Designing a nanobody against a bacterial gamma-butyrobetaine hydroxylase-like N-terminal domain-containing protein

Target sequence: MDARYKPVSVDVSNSEQLFKVEWGDGHVTELSLFGLRKNCPCVTCRGGHSEMGKYEPELFRIKPTRTYEIVKAEPVGNHALKITWNDGHNAGMYRWQLIRDMDEAVQKLSEKKEE

Starting nanobody, numbered sequentially like the target: QVQLQESGGGLVQAGGSLRLSCAASGGTSVLFAMAWFRQAPGKAREFAAGIDLFYDTTDYEDSVKGRFTISRDNAKNTMYLQMNSLKPEDTAVYYCAATNTWSPYGIRREDNYKYWGKGTQVTVSS

Folding the sequences together gives this model.
């Protein structure tokens, strides 16, 4: 597995509303829980099979309209994380590659805005 | 903020048993590990037993393996340490610890743990 997508540390803080991953290449991802919930990859949250694989990195950068809390996070094999949210939603399997890709997309948005 | 409260410590004769409890309250953070550390008089605090809550695996220091059993009640957010066949060298203050950070091989590391109880005394007389 590519070190860029291998988690070596996972930190979930409902009080800080942050999801953090340290990767095997030394990079640290820091994503808002609001953005993570709104970008749940399941078919229902995406709006159908044709919308699978799509995400909106800008949702990680806006002021949350509500809070979401993670009540459980559990591994699925070595490739994904299943998250159970306090609104009862648990259908999302977040591939580690997806999490890293979303983080990199958020970073690109920040770079563009500074220009 | 997660708060940890130990109970179940006390005085017991060698060969006896005790069950420690650690109740977690006050926070909403996902806990990825919980552990018991112990500090004998004049010694450094050391790992005794722990649970990786991410993979649901347990780990034990060699000196307690086979005598101590760690478990957790997920519904109550409470960890237990069943201590059997106690020896005088098990005399120590036992601390409950927890963290919302998961990492490989982090379960034994004292500096991985963010939340600590005040400790409970276990004394094993000969």
């Amino acid at each position: 597995m590519d070190a860029r997508y291998k988690p070596v540390s996972v930190d979930v803080s409902n009080s800080e509303q942050l999801f953090k991953v340290e990767w095997g290449d030394g990079h640290v991802t820091e994503l808002s829980l609001f953005g993570l919930r709104k970008n749940c990859p399941c078919v229902t949250c995406r709006g159908g099979h044709s919308e699978m694989g799509k995400y909106e990195p800008e949702l990680f950068r806006i002021k949350p309209t509500r809070t979401y809390e993670i009540v459980k996070a559990e591994p699925v094999g070595n490739h994904a994380l299943k998250i159970t949210w306090n609104d009862g939603h648990n259908a999302g399997m977040y591939r580690w590659q997806l999490i890293r890709d979303m983080d990199e997309a958020v970073q690109k948005l920040s770079e563009k805005k500074e220009e | 903020q997660v708060q940890l409260q130990e109970s179940g410590g006390g005085l017991v004769q060698a060969g006896g048993s005790l069950r420690l409890s650690c109740a977690a309250s006050g926070g909403t953070s996902v806990l990825f590990a919980m552990a018991w550390f112990r500090q004998a008089p004049g010694k450094a605090r050391e790992f005794a037993a722990g649970i990786d809550l991410f993979y649901d695996t347990t780990d034990y220091e060699d000196s307690v393996k086979g005598r101590f059993t760690i478990s957790r009640d997920n519904a109550k957010n409470t960890m237990y340490l069943q201590m059997n066949s106690l020896k005088p060298e098990d005399t120590a203050v036992y601390y409950c610890a927890a963290t919302n950070t998961w990492s490989p091989y982090g379960i034994r590391r004292e500096d991985n743990y963010k939340y600590w109880g005040k400790g409970t005394q276990v004394t094993v007389s000969s």

All structures and effects on binding described here are a model's predictions, and none has been measured.

What does S103Y, in the nanobody's CDR3 loop, do to the starting design?

Prediction: computed binding is essentially unchanged, so the starting design remains the parent, the best so far and the basis for each new candidate. Tyrosine lies against target S9, as serine did. Binder T101 gains contact with target D11, while binder W102 loses its backbone hydrogen bond to target S9.

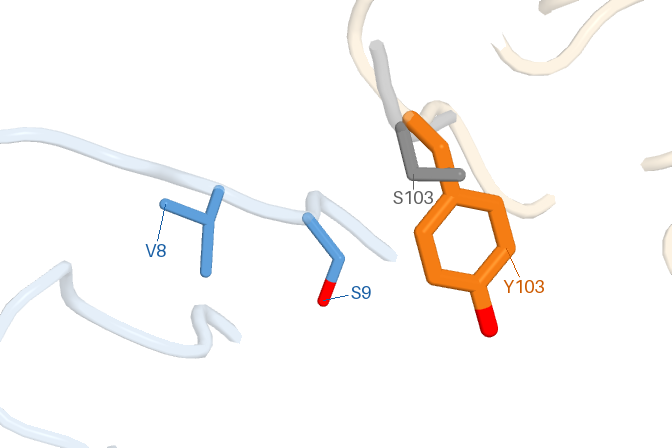
S103Y beside target V8 and S9, with the old side chain in gray, the new one in orange and target residues in blue. The close-ups each come from a single predicted structure, whose polar contacts are dashed; some don't hold up in repeat predictions, and the text doesn't count them.

What happens with F54A+S103R, in CDR2 and CDR3?

Prediction: binding is expected to go down, and the parent stays. Binder F54 covered target A73, E74, P75 and L81, whereas alanine reaches only P75. Arginine keeps the contact with target S9, but CDR3 loses backbone hydrogen bonds to target S9 and V12. Losing the ring's nonpolar surface is a plausible cause, though either mutation could contribute.

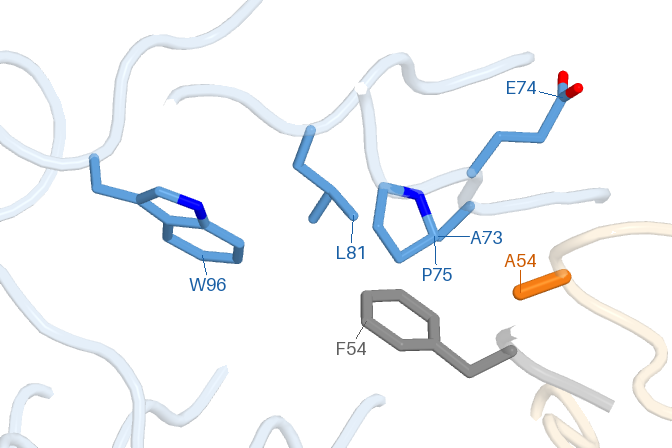
F54A with target A73, E74, P75, L81 and W96.

How does P104R in CDR3 fare?

Prediction: computed binding goes up sharply, and this candidate becomes the parent. Proline only rested against target V8. Arginine keeps that contact and adds a hydrogen bond between its backbone and that of V8. Proline has no backbone NH to donate, so replacing it probably lets CDR3 pair further along the target's strand. That appears to outweigh placing a positive charge near target K6.

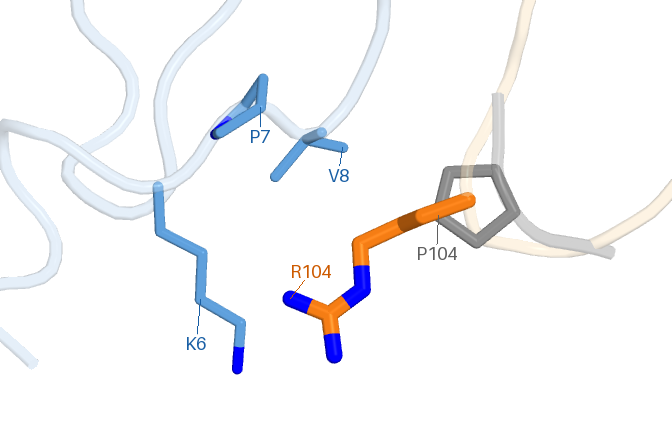
P104R with target K6, P7 and V8.

What is the effect of F54L?

Prediction: computed binding is reduced, and the mutation is dropped. Leucine still meets target A73, E74 and P75 but misses L81, and binder V30 loses touch with target V12. Being hydrophobic seems insufficient here without the reach of the ring.

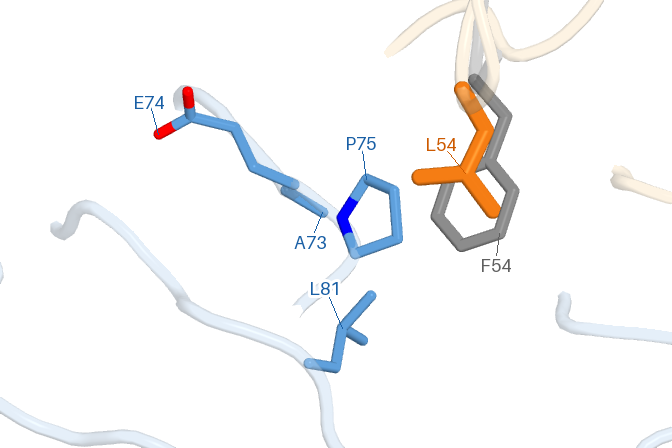
F54L with target A73, E74, P75 and L81.

What about Y105R in CDR3?

Prediction: modelled affinity rises, and Y105R joins P104R in the parent. Tyrosine lay against target V8, while arginine forms a salt bridge with target E22. A long, positive side chain suits that acidic neighbor, which probably explains the gain.

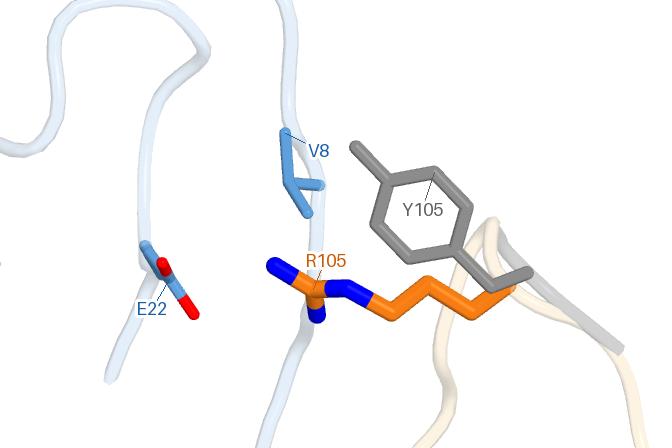
Y105R with target V8 and E22.

How does the CDR1 pair S29T+F32V turn out?

Prediction: computed binding goes down steeply, and neither mutation is kept. Binder S29 only grazed target N14, but F32 sat against the nonpolar target residues V10, V12 and A73. Neither replacement holds a stable contact, and binder V30 and F54 lose target V71 and E74, respectively. Valine may be too short for this patch, although its effect cannot be separated from that of S29T.

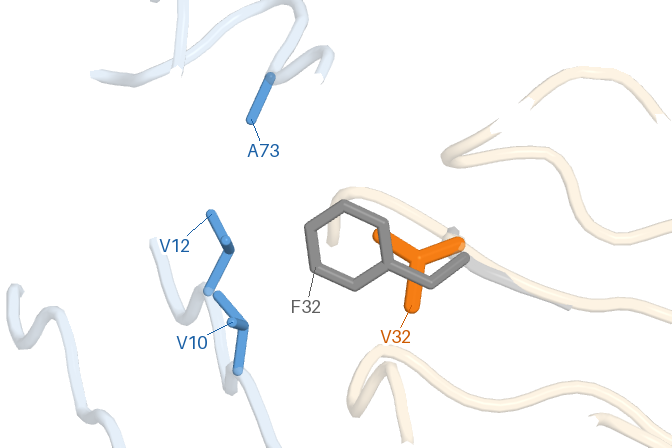
F32V with target V10, V12 and A73.

What comes of F54A+R104H?

Prediction: modelled binding is greatly reduced, so the parent is retained. The candidate cannot be placed on the target with confidence, leaving no new contacts to interpret. It removes both the ring that covered target A73 to P75 and L81, and the arginine that lay along target K6 to V8. This pair alone cannot show which matters more.

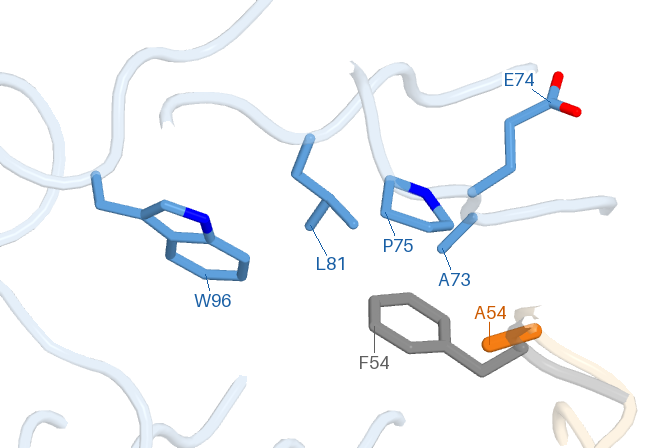
F54A, with the variant overlaid on the parent's pose, near target A73, E74, P75, L81 and W96.

Where does F32L+I107L, in CDR1 and CDR3, lead?

Prediction: computed binding is improved, and both mutations enter the parent. L32 only brushes target V10, V12 and A73, and binder position 107 has no lasting target contact before or after. Elsewhere, binder T28 gains target E69 and binder F54 gains target W96. The loops may settle more favorably, but the contacts do not explain the gain well, and neither mutation can be credited alone.

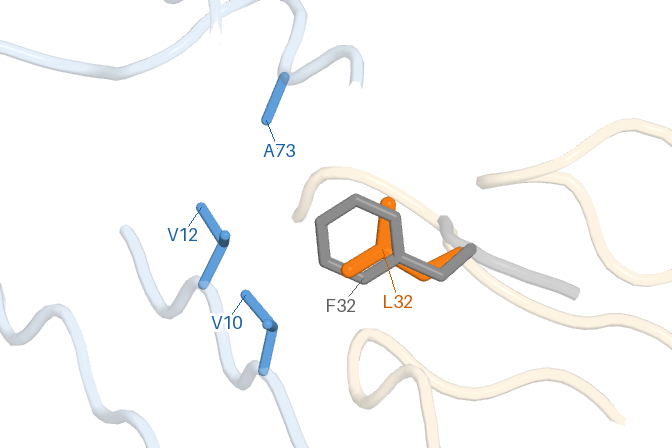
F32L with target V10, V12 and A73.

What does F54V do to this parent?

Prediction: modelled affinity falls a long way, and F54 stays. Valine touches target V10 and W96 but gives up E74, P75 and L81. Its binder neighbor Y55 moves from target P75 to P7 and N78, and CDR1 loses target E69 and V71. The short side chain apparently lets the nanobody slip into a different position.

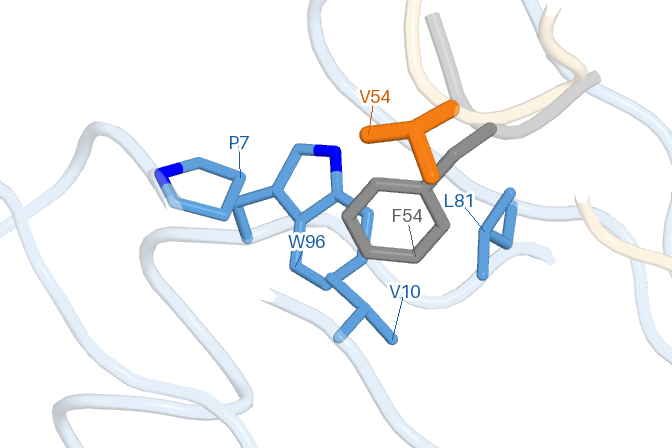
F54V, with the parent overlaid on the new pose, near target P7, V10, L81 and W96.

How does the nanobody respond to N100K in CDR3?

Prediction: computed binding goes down heavily, and the parent is kept. Asparagine hydrogen-bonded to target D11 and to the backbone of target V12, with which its own backbone also paired. Lysine forms a salt bridge with D11 and touches target S13, but the bonds to V12 vanish, as does the salt bridge from binder K114 to D11. The new charge pair seems merely to replace an existing one, at the expense of strand pairing.

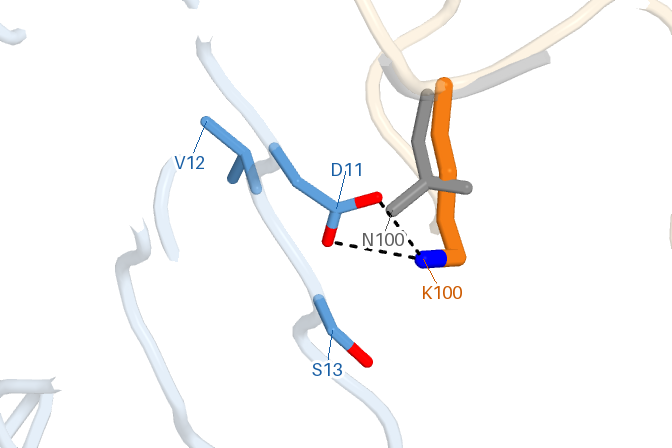
N100K with target D11, V12 and S13.

What happens with R104H on its own?

Prediction: modelled binding is about the same, so R104 stays. Histidine drops the contacts with target K6 and P7, along with the nearby like charge, and binder R105 loses its salt bridge to target E22. The backbone pairing with target V8 survives, supporting the idea that P104R helped mainly by removing proline. It also points to F54A as the likelier problem in F54A+R104H, though the parents differ.

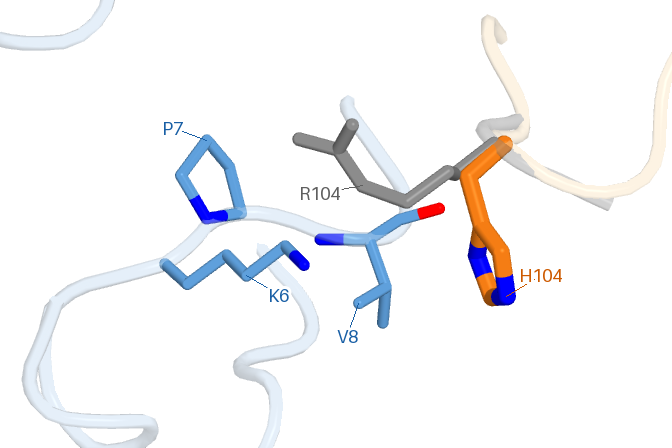
R104H with target K6, P7 and V8.

What is the result of L32Y?

Prediction: computed affinity falls sharply, and the mutation is set aside. Where leucine made only light contact, tyrosine presses against target V12 and A73 and hydrogen-bonds to the A73 backbone. However, binder V30 and N100 lose their packing against target V12, and binder F54 loses target W96. Phenylalanine was accommodated here earlier, so the extra hydroxyl may be what unsettles the neighbors.

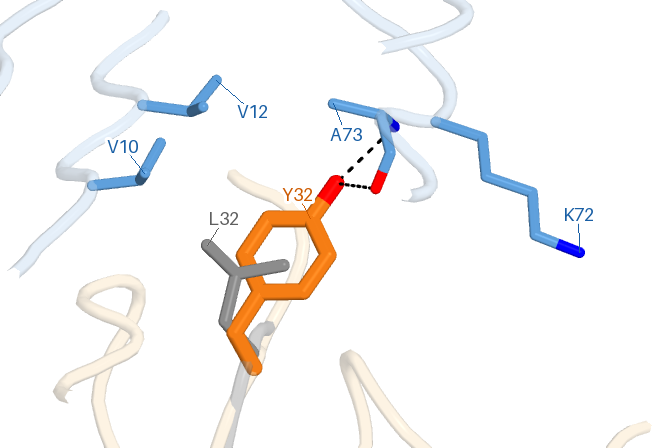
L32Y with target V10, V12, K72 and A73.

How does S103I fare?

Prediction: modelled binding is much reduced, and serine is retained. It touched target V8 and S9 only lightly, yet the isoleucine candidate has no reliable placement, so contacts cannot explain the loss. Size alone is an unlikely reason, since tyrosine was tolerated in the starting design. Branching next to the backbone may disturb the loop in this parent.

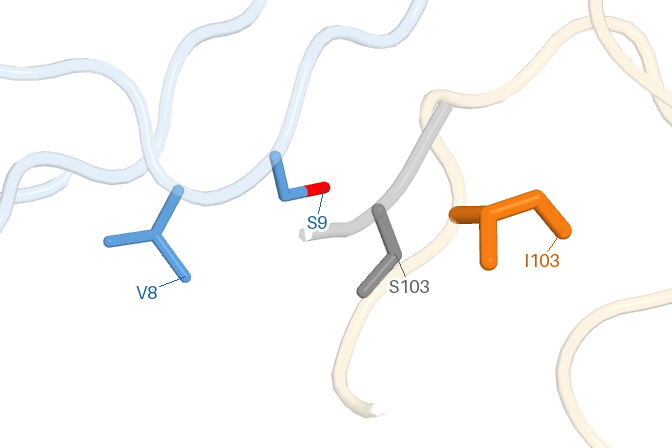
S103I, with the variant overlaid on the parent's pose, near target V8 and S9.

What follows from Y55S+N100D?

Prediction: computed binding goes far down, and the parent is unchanged. The model settles on no trustworthy complex. Serine removes the ring that leaned on target P75, while aspartate replaces a hydrogen-bond donor with a negative charge beside target D11. Either could be responsible.

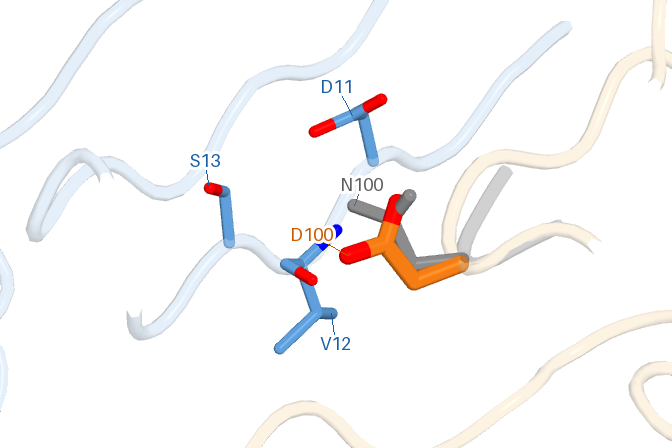
N100D, with the variant overlaid on the parent's pose, near target D11, V12 and S13.

And what of N100R?

Prediction: modelled affinity falls, so asparagine stays. Arginine lies along target D11, V12 and S13 and forms salt bridges with target D11 and E16, while coming close to the positive target K20. Like lysine, it loses the hydrogen bonds to the V12 backbone. Those bonds seem to be worth more than added charge pairs.

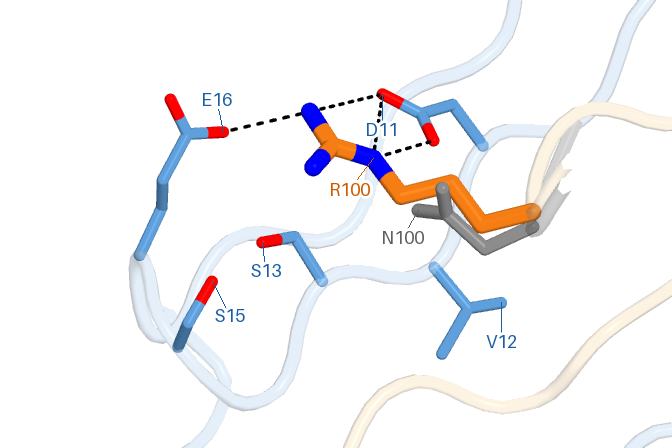
N100R with target D11, V12, S13, S15 and E16.

What does F54Y bring?

Prediction: computed binding is reduced, and the parent keeps phenylalanine. Tyrosine preserves the contacts with target E74, P75 and L81 and reaches A73, but loses W96. Its polar hydroxyl may fit poorly in this largely nonpolar site and shift the ring.

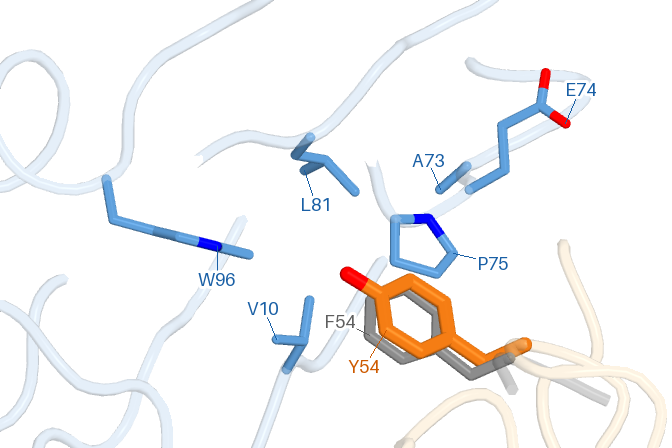
F54Y with target V10, A73, E74, P75, L81 and W96.

How does V30R in CDR1 play out?

Prediction: binding is expected to go down markedly, and V30 is kept. Valine nestled among target V12, I70 and V71. Arginine trades that packing for a hydrogen bond to the V71 backbone, while binder T28 and N100 lose their packing against target E69 and V12, respectively. A long, charged side chain appears ill suited to this hydrophobic spot.

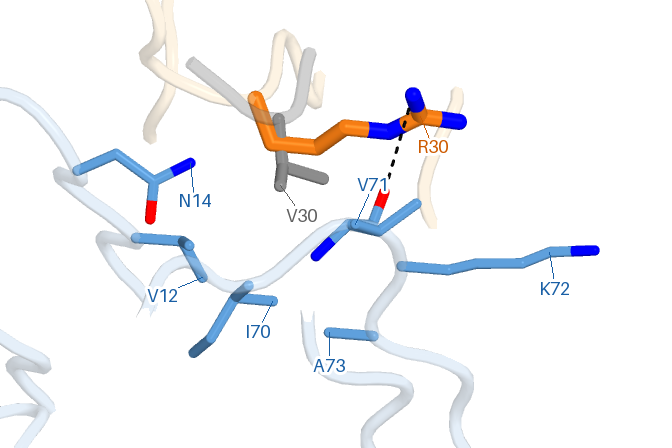
V30R with target V12, N14, I70, V71, K72 and A73.

What happens with V30W+W102T?

Prediction: computed affinity falls steeply, and neither mutation is carried forward. No dependable binding arrangement emerges. Tryptophan may be too bulky for valine's place by target V12, I70 and V71, and threonine removes the large ring of binder W102, a residue that lay along target P7 to V10. The two effects cannot be separated.

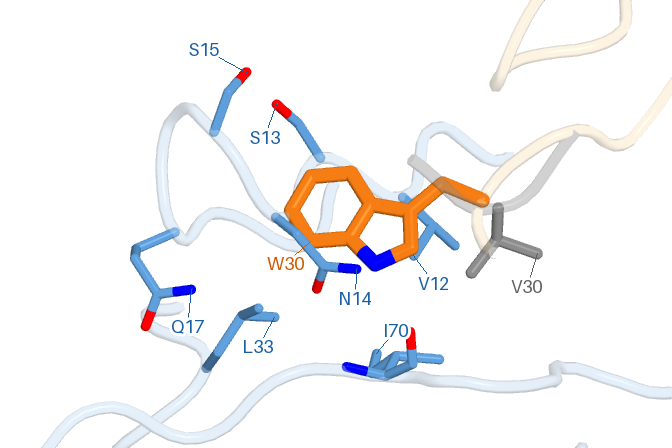
V30W, with the variant overlaid on the parent's pose, near target V12, S13, N14, S15 and I70.

The best design overall carries F32L+P104R+Y105R+I107L. Its predicted binding is greatly improved over the start, and its interface is modelled with confidence.

Final sequence: QVQLQESGGGLVQAGGSLRLSCAASGGTSVLLAMAWFRQAPGKAREFAAGIDLFYDTTDYEDSVKGRFTISRDNAKNTMYLQMNSLKPEDTAVYYCAATNTWSRRGLRREDNYKYWGKGTQVTVSS

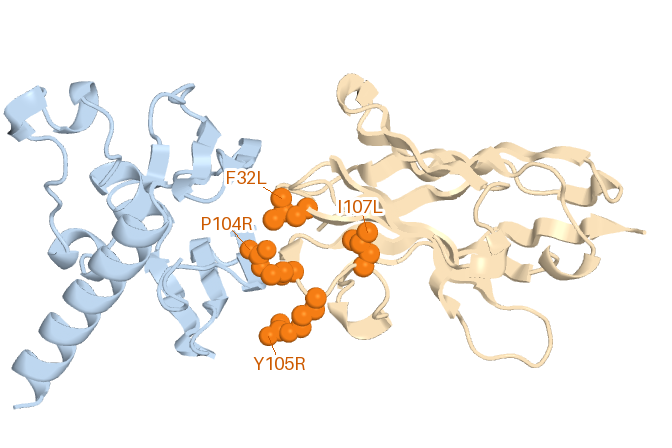
The final complex, with the target in pale blue, the nanobody in pale orange and side chains that differ from the start as orange spheres.

For this target, the predictions favor a CDR3 that pairs backbone to backbone with the strand from V8 to V12. Binder N100, W102 and R104 carry that pairing. Position 100 does best as asparagine, and position 104 accepts arginine or histidine, probably because both offer the NH that proline lacks. Tryptophan at 102 supplies broad contact, though it was never changed alone. Around this core, binder T101 hydrogen-bonds to target D11, and positive side chains at binder 105 and 114 meet target E22 and D11.

The predictions also favor closely fitted nonpolar side chains: valine at binder 30 against target V12, I70 and V71, and phenylalanine at binder 54 against target E74, P75, L81 and W96, with binder Y55 alongside. Leucine at 32 is favored together with leucine at 107.

They argue against smaller side chains or tyrosine at binder 54, arginine at 30, tyrosine at 32, long positive residues at 100, isoleucine at 103 and proline at 104. In these models, a new hydrogen bond or salt bridge does not pay when it costs the strand pairing or the hydrophobic packing beside it.